Biochemist: The target is a DUF551 domain-containing protein from Candidatus Aminicenantes bacterium: MCWVFYSFIQIGENRGKMMEWISVKDRLPDFEKRLVVAYGHCKNPVIQKRIAGPDEDFIELCEYTRQHGFLRGPFLFSATHWMPLPSPPKE

The starting minibinder is: SRYANDIKAFAKIGQNGKEDELIEVVEKYKKDRDAAVDAIAAFILKNASGFTEASARRAARNIKSVFGDFTPEEIRSQIQDYVDNQ

Backbone model:
């Protein structure tokens, strides 16, 4: 396979779309825009079992707060990655 | 956060060792939402500093809405988690 074919495949992918995860080690959300998509788990394992079932990381809508970090509803959420919500559609 | 008063109430009640008394109130009024909100709000005003009647009632409504169908052990565990993360 030649480099032109590999370059065409990579150009055809939607690289740089809003599907890129941001590591919490690199950057945290803006406090004024609090709702984000987060990847992680509930900090409390009893709550994790109740709302997610398996003891595995999952994707959830969270608030980010200065005092408590990520919250899934009232529940503390240990996120490793996040991304902003997309802008609303125009019109 | 809209849940800040709930977290504060749970943390203060747990710090004061009153978690089992709160759980009894939640269980006692499990089938009557308005009575539950009144009783939980009164409990918060008695056992947690920094609440007005209005903020205690807001916290009570959220506590009933979110935790109303939790088991006592689930509620106790969540109270302890808030205490540990203050």
């Amino acid at each position: 396979m030649c480099w032109v074919f590999y370059s065409f495949i990579q150009i055809g992918e939607n690289r740089g779309k809003m599907m890129e995860w941001i590591s919490v080690k690199d950057r945290l959300p803006d406090f004024e825009k609090r709702l984000v998509v987060a990847y992680g788990h509930c900090k409390n394992p009893v709550i994790q079992k109740r709302i997610a079932g398996p003891d595995e990381d999952f994707i959830e809508l969270c608030e980010y707060t200065r005092q408590h970090g990520f919250l899934r509803g009232p529940f503390l959420f240990s996120a490793t990655h996040w991304m902003p919500l997309p802008s609303p559609p125009k019109e | 956060s809209r849940y800040a008063n709930d977290i504060k109430a749970f943390a203060k009640i747990g710090q004061n060792g009153k978690e089992d008394e709160l759980i009894e109130v939640v269980e006692k009024y499990k089938k009557d939402r308005d009575a539950a909100v009144d009783a939980i709000a009164a409990f918060i005003l008695k056992n947690a500093s920094g609440f007005t009647e209005a903020s205690a009632r807001r916290a009570a409504r959220n506590i009933k809405s979110v935790f109303g169908d939790f088991t006592p052990e689930e509620i106790r565990s969540q109270i302890q988690d808030y205490v540990d993360n203050q």

Structural biologist: All structures and outcomes here are computed predictions, with nothing measured in a lab.

Biochemist: What is the binding consequence of F70W with E74D in the binder?

Structural biologist: Decline, and the predicted drop is large. Originally, the binder's loop residue Phe70 rests against target Ile47, Arg50 and Phe75, while Glu74 in helix 5 touches target Val46 and forms a salt bridge with Arg50. The variant cannot be placed reliably on the target, so its contacts offer no explanation. The starting sequence remains the working design.

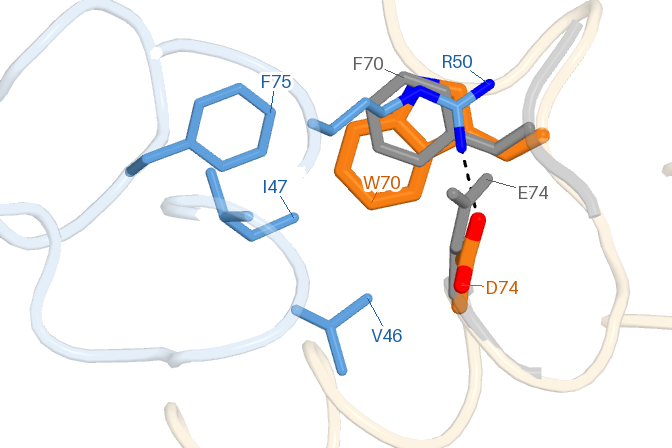
F70W and E74D near target Val46, Ile47, Arg50 and Phe75, with old side chains gray, new ones orange and target residues blue. Throughout, dashed lines are the polar contacts of just the one model drawn; only those that persist from model to model count as bonds in the text.

Biochemist: Evaluate the effect of E74D alone on affinity.

Structural biologist: Predicted affinity decreases. Asp74 still touches target Val46 but loses its salt bridge and packing with Arg50, and other helix 5 contacts slip. Aspartate has the same charge but is one carbon shorter, so reach probably matters. Glu74 stays.

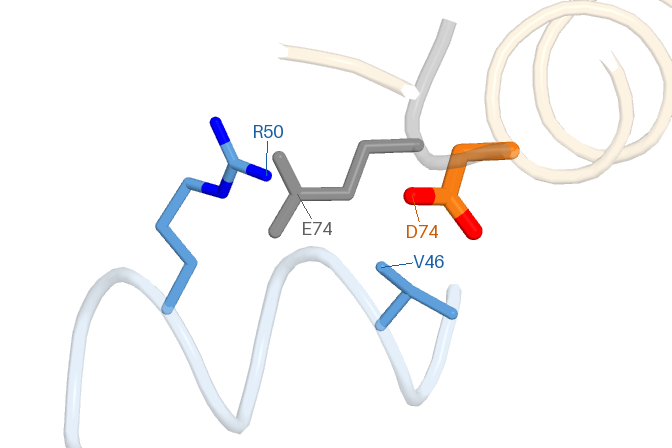
E74D beside target Val46 and Arg50.

Biochemist: Does V66M weaken the interaction?

Structural biologist: Yes, it is predicted to. Val66 in binder helix 4 sits against target Pro74 and Phe75, whereas methionine meets only Pro74. A new backbone hydrogen bond between binder Asp69 and target Arg50 apparently does not compensate. Compact, branched valine seems the better fit, and it stays.

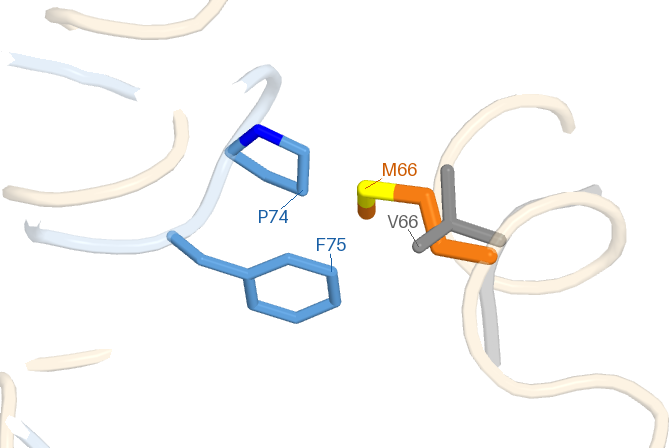
V66M beside target Pro74 and Phe75.

Biochemist: With F70W and D81T, is binding tightened or loosened?

Structural biologist: Seemingly neither, in the prediction. Trp70 trades target Ile47 for Val46, and binder Asp69 loses its salt bridge to target Arg50. In helix 5, Thr81 adds a hydrogen bond to target Asn44 and contact with Lys43. Gains and losses may cancel, and the pair is not kept.

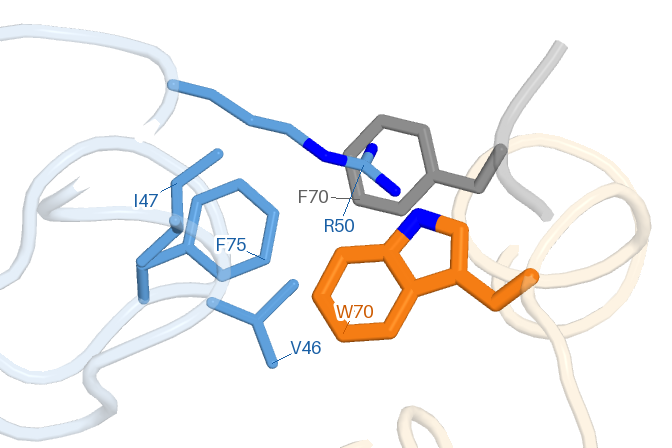
F70W among target Val46, Ile47, Arg50 and Phe75.

Biochemist: True or false: D81T alone would cost some binding.

Structural biologist: False; it gains predicted binding. Asp81 merely leans on target Asn44, while threonine also hydrogen-bonds to it, which plausibly outweighs binder Asn85 losing its packing against target Lys43. This suggests that Trp70 offsets the benefit in the previous pair. D81T enters the working design.

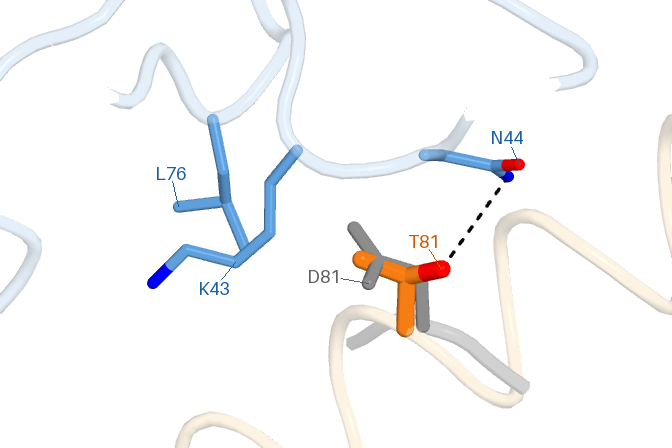
D81T near target Lys43, Asn44 and Leu76.

Biochemist: How does Q78V change affinity?

Structural biologist: It probably leaves it unchanged, going by the prediction. Gln78 in binder helix 5 hydrogen-bonds to target Asn44 and touches Ile47 and Phe75. Valine retains only Ile47, while binder Thr81 picks up target Lys43. The glutamine's hydrogen bond looks dispensable, but the working design stays as it is.

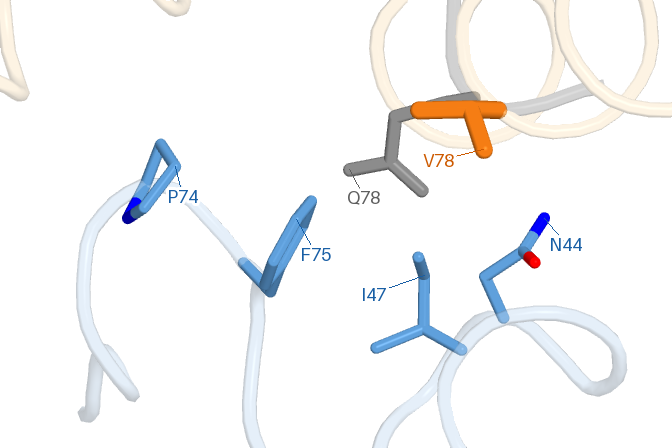
Q78V near target Asn44, Ile47, Pro74 and Phe75.

Biochemist: Give me a verdict on the effect of F67L with Y82F.

Structural biologist: Decline, a steep one as modelled. Phe67 in binder helix 4 lies against target Phe75, but the smaller leucine finds no stable contact. In helix 5, Phe82 lacks the hydroxyl that bonds Tyr82 to the backbone of target Pro74. Binder Gln78 also shifts its hydrogen bond from target Asn44 to Pro74. Either substitution could be responsible, and neither is kept.

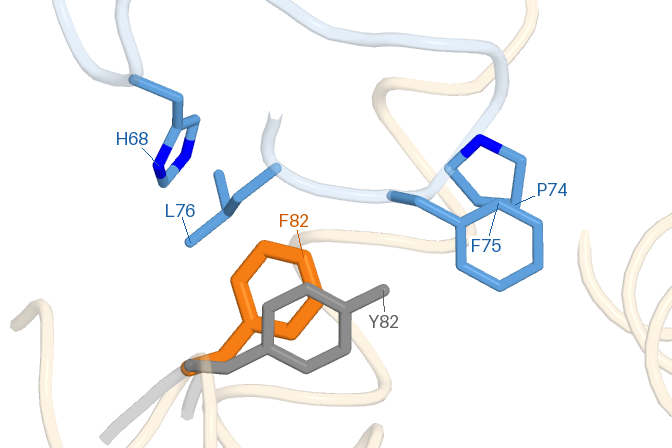
Y82F near target His68, Pro74, Phe75 and Leu76.

Biochemist: What is your evaluation of D6L with K8V?

Structural biologist: Computed affinity increases. Neither original residue, both in binder helix 1, contacts the target consistently. Leu6 now grazes target Pro74, Val8 makes no lasting contact, and binder Asp69 gains a backbone hydrogen bond with target Arg50. A nonpolar neighbor may suit the proline ring better than a charged one, but these contacts explain little. Both substitutions are carried forward.

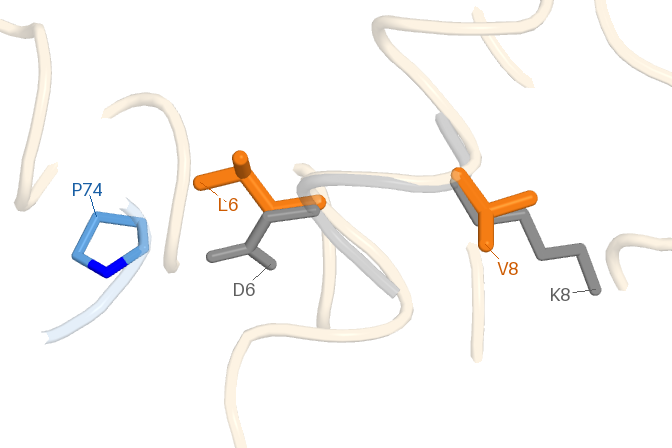
D6L and K8V shown with target Pro74.

Biochemist: Does F10M with Q78V weaken the interaction?

Structural biologist: No, the modelled interaction tightens. Binder position 10, in helix 1, has no persistent target contact before or after, and Val78 again keeps only target Ile47. Binder Leu6 settles onto target Pro74, while binder Asp69 loses its salt bridge. Since Q78V alone is neutral in an earlier background, Met10 may help by adjusting helix 1, though no variant isolates it. Both join the working design.

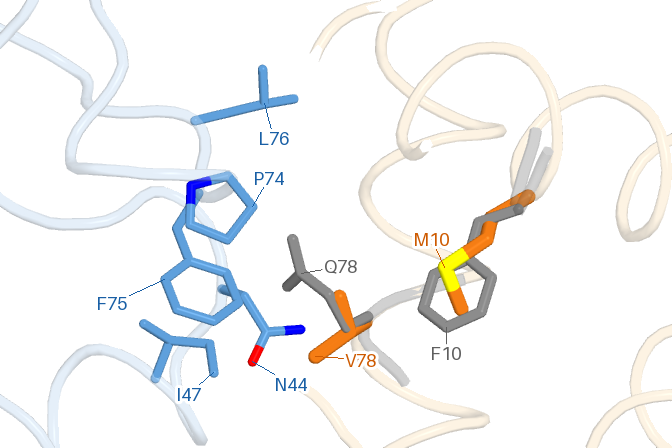
Q78V and F10M shown with target Asn44, Ile47, Pro74, Phe75 and Leu76.

Biochemist: With I7Y, is binding tightened or loosened?

Structural biologist: Greatly loosened, by the look of the prediction. Ile7 in binder helix 1 nestles against target His68 and Leu71. Tyrosine exchanges Leu71 for target Leu76, which binder Tyr82 stops touching. The bulky ring may disturb neighboring packing, so Ile7 stays.

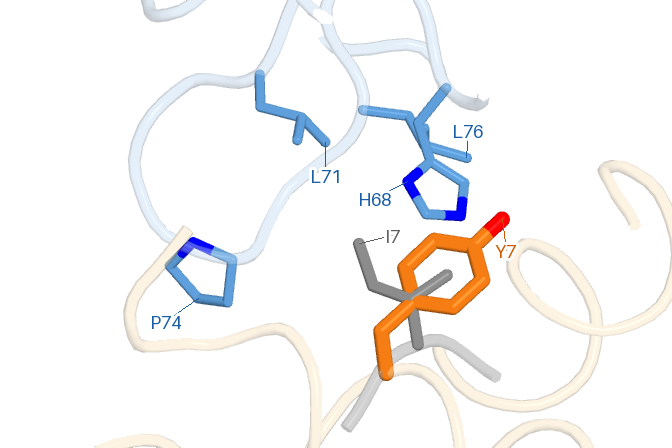
I7Y near target His68, Leu71, Pro74 and Leu76.

Biochemist: True or false: I7F with Y82I would cost binding.

Structural biologist: True, much of the predicted binding is lost. Phe7 keeps target His68 and Leu71 and adds Pro74 and Leu76. Binder Ile82, however, cannot hydrogen-bond to target Pro74 and only brushes Leu76. That loss may dominate, or a ring at position 7 may itself fit poorly. Neither is retained.

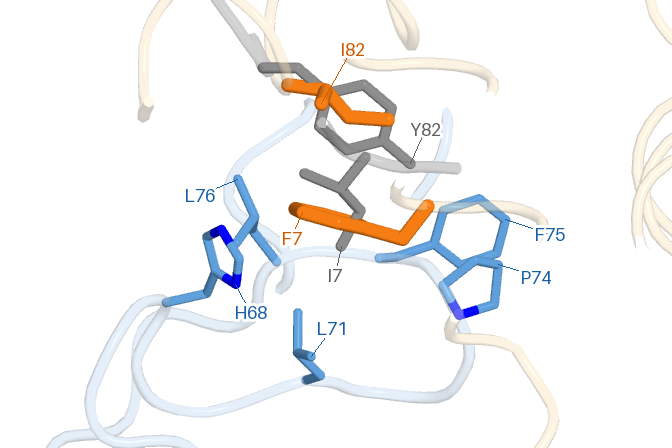
I7F and Y82I near target His68, Leu71, Pro74, Phe75 and Leu76.

Biochemist: How does F70H with S77N change affinity?

Structural biologist: It is expected to lower it sharply. The more polar His70 keeps target Arg50 but loses Ile47. In binder helix 5, Asn77 preserves the backbone hydrogen bond with target Asn44 and touches Val46, but loses serine's side-chain bond to Asn44. Both losses could contribute, and the pair is dropped.

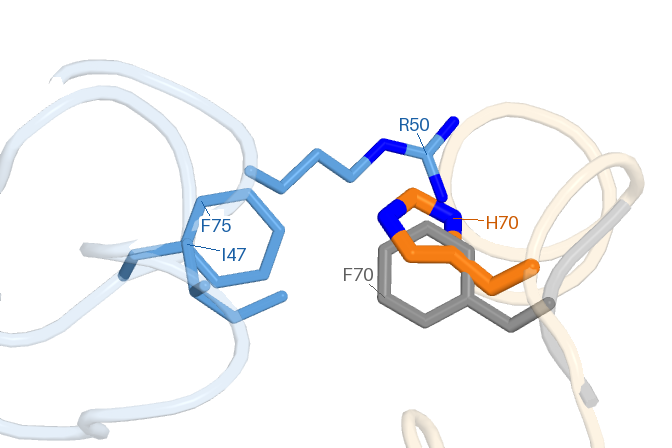
F70H beside target Ile47, Arg50 and Phe75.

Biochemist: What comes of D69N with Y82F?

Structural biologist: Decline, according to the prediction. Binder loop residue 69 only skims target Arg50 as either aspartate or asparagine. Phe82 keeps target Leu76 but gives up the Pro74 hydrogen bond, the more visible change, though removing the charge at 69 could also matter. The working design is unchanged.

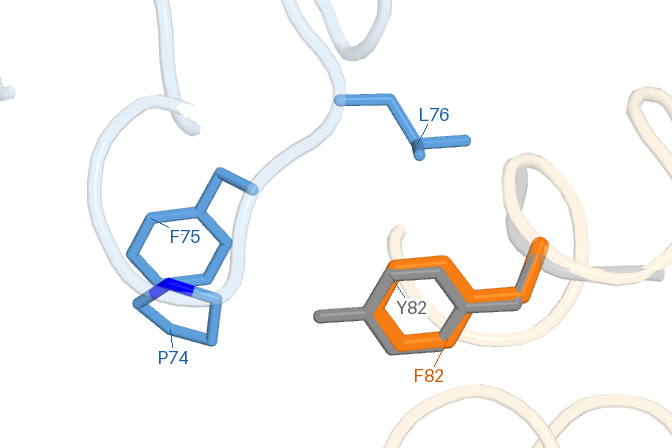
Y82F beside target Pro74, Phe75 and Leu76.

Biochemist: Evaluate the effect of F70Q.

Structural biologist: Modelled affinity decreases greatly. Where Phe70 packs against target Ile47 and Arg50, glutamine makes only glancing contact with those and Phe75. Binder Leu6 also loses its packing against target Pro74. A flexible polar chain seems a poor replacement for the flat hydrophobic ring, which stays.

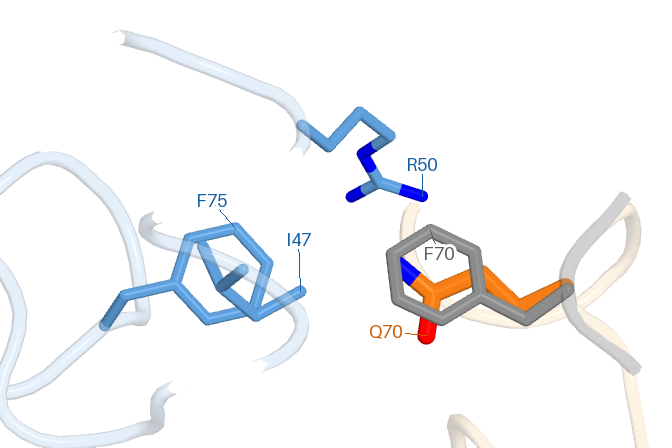
F70Q beside target Ile47, Arg50 and Phe75.

Biochemist: Does V78F weaken the interaction?

Structural biologist: No, the predicted interaction is essentially unaffected. Phe78 reaches target Asn44, Val46 and Phe75 as well as Ile47, but binder Phe70 moves from Ile47 to Val46. The two rings may be competing for the same surface, with no net gain. Val78 remains.

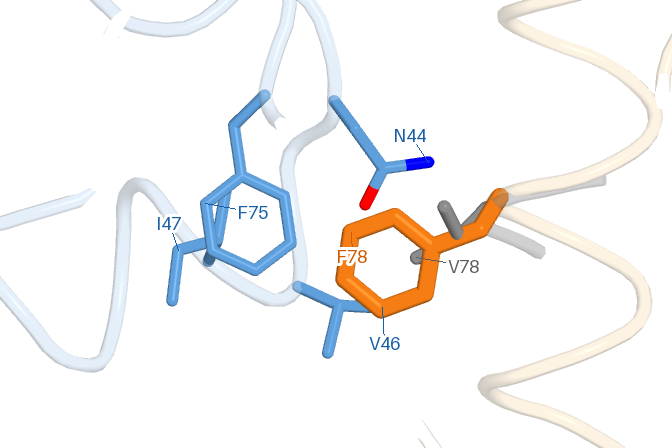
V78F among target Asn44, Val46, Ile47 and Phe75.

Biochemist: Is binding tightened or loosened with Y82F alone?

Structural biologist: Loosened, as computed. The ring still lies against target Leu76, but the hydrogen bond to the Pro74 backbone disappears. Only the hydroxyl is removed, so this is the cleanest evidence that the bond matters. Tyr82 stays.

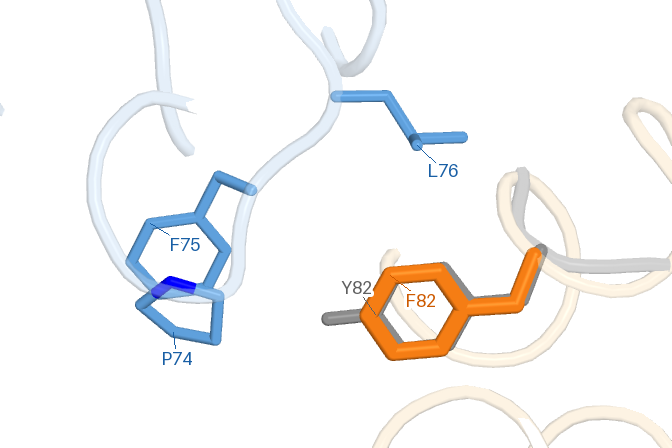
Y82F near target Pro74, Phe75 and Leu76.

Biochemist: True or false: L6M with T81V would cost some binding.

Structural biologist: True, predicted binding falls. Met6 has only a light touch on target Pro74, where leucine packs. Val81 resembles threonine in shape but has no hydroxyl, so it touches target Asn44 without the hydrogen bond, and it also loses Lys43. The effects cannot be separated, and neither substitution is kept.

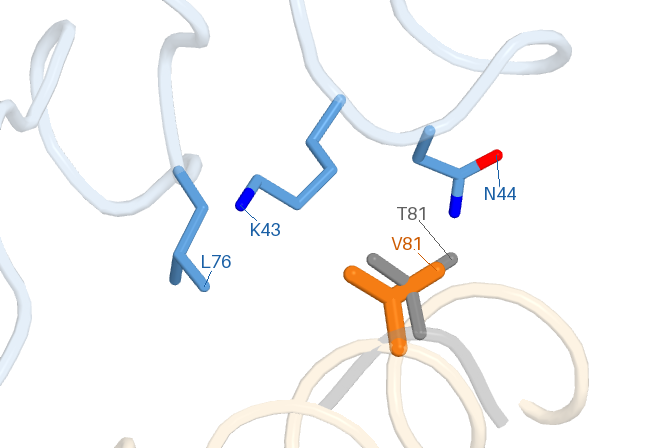
T81V near target Lys43, Asn44 and Leu76.

Biochemist: How does T52S with F70W change affinity?

Structural biologist: It probably lowers it, by the prediction. Binder loop residue 52 has no regular target contact in either form. Trp70 keeps target Ile47 and Arg50 and adds Phe75, so the contacts do not explain the decline. Tryptophan appears in no improved variant, though an indirect effect of Ser52 is possible. Both are dropped.

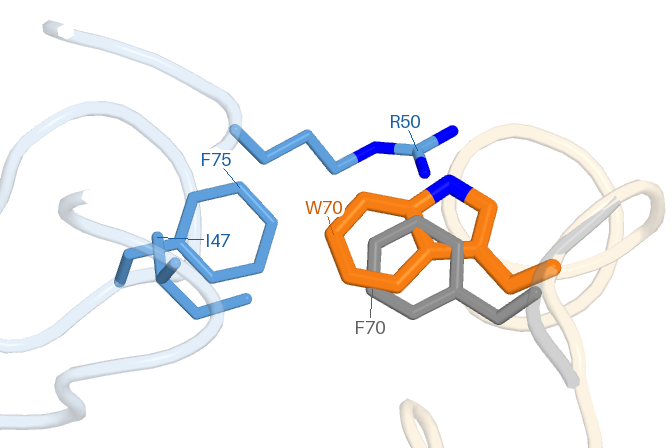
F70W beside target Ile47, Arg50 and Phe75.

Biochemist: Sum up E74Q with T81Q.

Structural biologist: Decline, predicted to be large. Neutral Gln74 keeps target Val46 but replaces the Arg50 salt bridge with a hydrogen bond. The longer Gln81 loses the hydrogen bond to target Asn44 and extends to Leu76. Binder Tyr82 loses that leucine, and binder Asn85 its hydrogen bond to target Lys43. Lost charge pairing and crowding may both contribute, despite binder Asp69 regaining its salt bridge. Neither is kept.

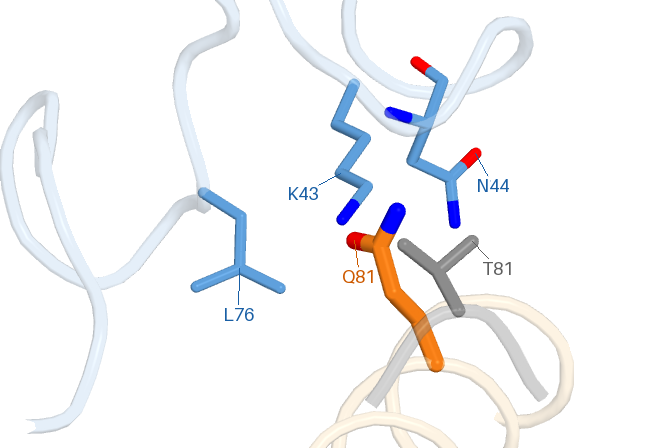
T81Q near target Lys43, Asn44 and Leu76.

Biochemist: Which design is best overall?

Structural biologist: The working design carrying D6L, K8V, F10M, Q78V and D81T. It is predicted to bind far better than the start, with a confidently modelled interface. Its sequence is: SRYANLIVAMAKIGQNGKEDELIEVVEKYKKDRDAAVDAIAAFILKNASGFTEASARRAARNIKSVFGDFTPEEIRSVIQTYVDNQ

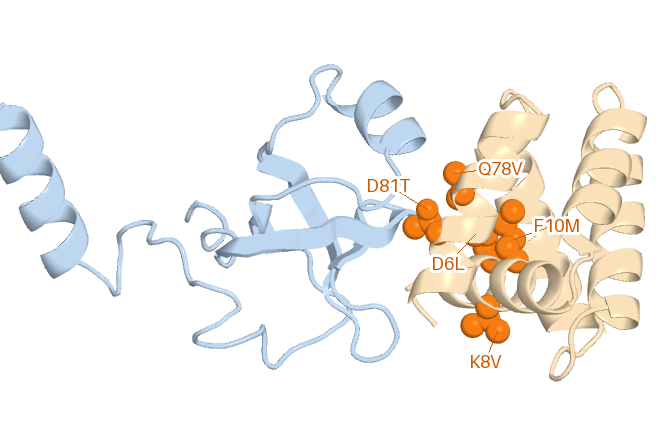
The final complex, with the target pale blue, the binder pale orange and side chains that differ from the start as orange spheres.

Biochemist: What does this target want from a binder?

Structural biologist: The predictions favor well-sized hydrophobic side chains around a few precise polar contacts. Binder Phe70 covers target Ile47 and Arg50, and binder Val66 and Phe67 meet target Phe75. In helix 1, Leu6 lies on target Pro74 and Ile7 on target His68 and Leu71. Binder Val8 and Met10 arrive in improving pairs, but their own roles are unresolved.

The favored polar residues are a glutamate at 74, long enough to pair with target Arg50, a threonine at 81 bonding to target Asn44, and a tyrosine at 82 whose hydroxyl reaches the backbone of target Pro74. Binder Ser77 also bonds to that asparagine and is probably worth keeping. Position 78 is tolerant, accepting glutamine, valine or phenylalanine.

The predictions argue against shortening Glu74, removing the Tyr82 hydroxyl, methionine at 66, a polar residue at 70 and tyrosine at 7. Paired substitutions cast more tentative doubt on tryptophan at 70, leucine at 67 and losing the hydroxyl at 81. Touching more of the target does not by itself improve predicted binding, so a larger side chain should also be judged by what it displaces.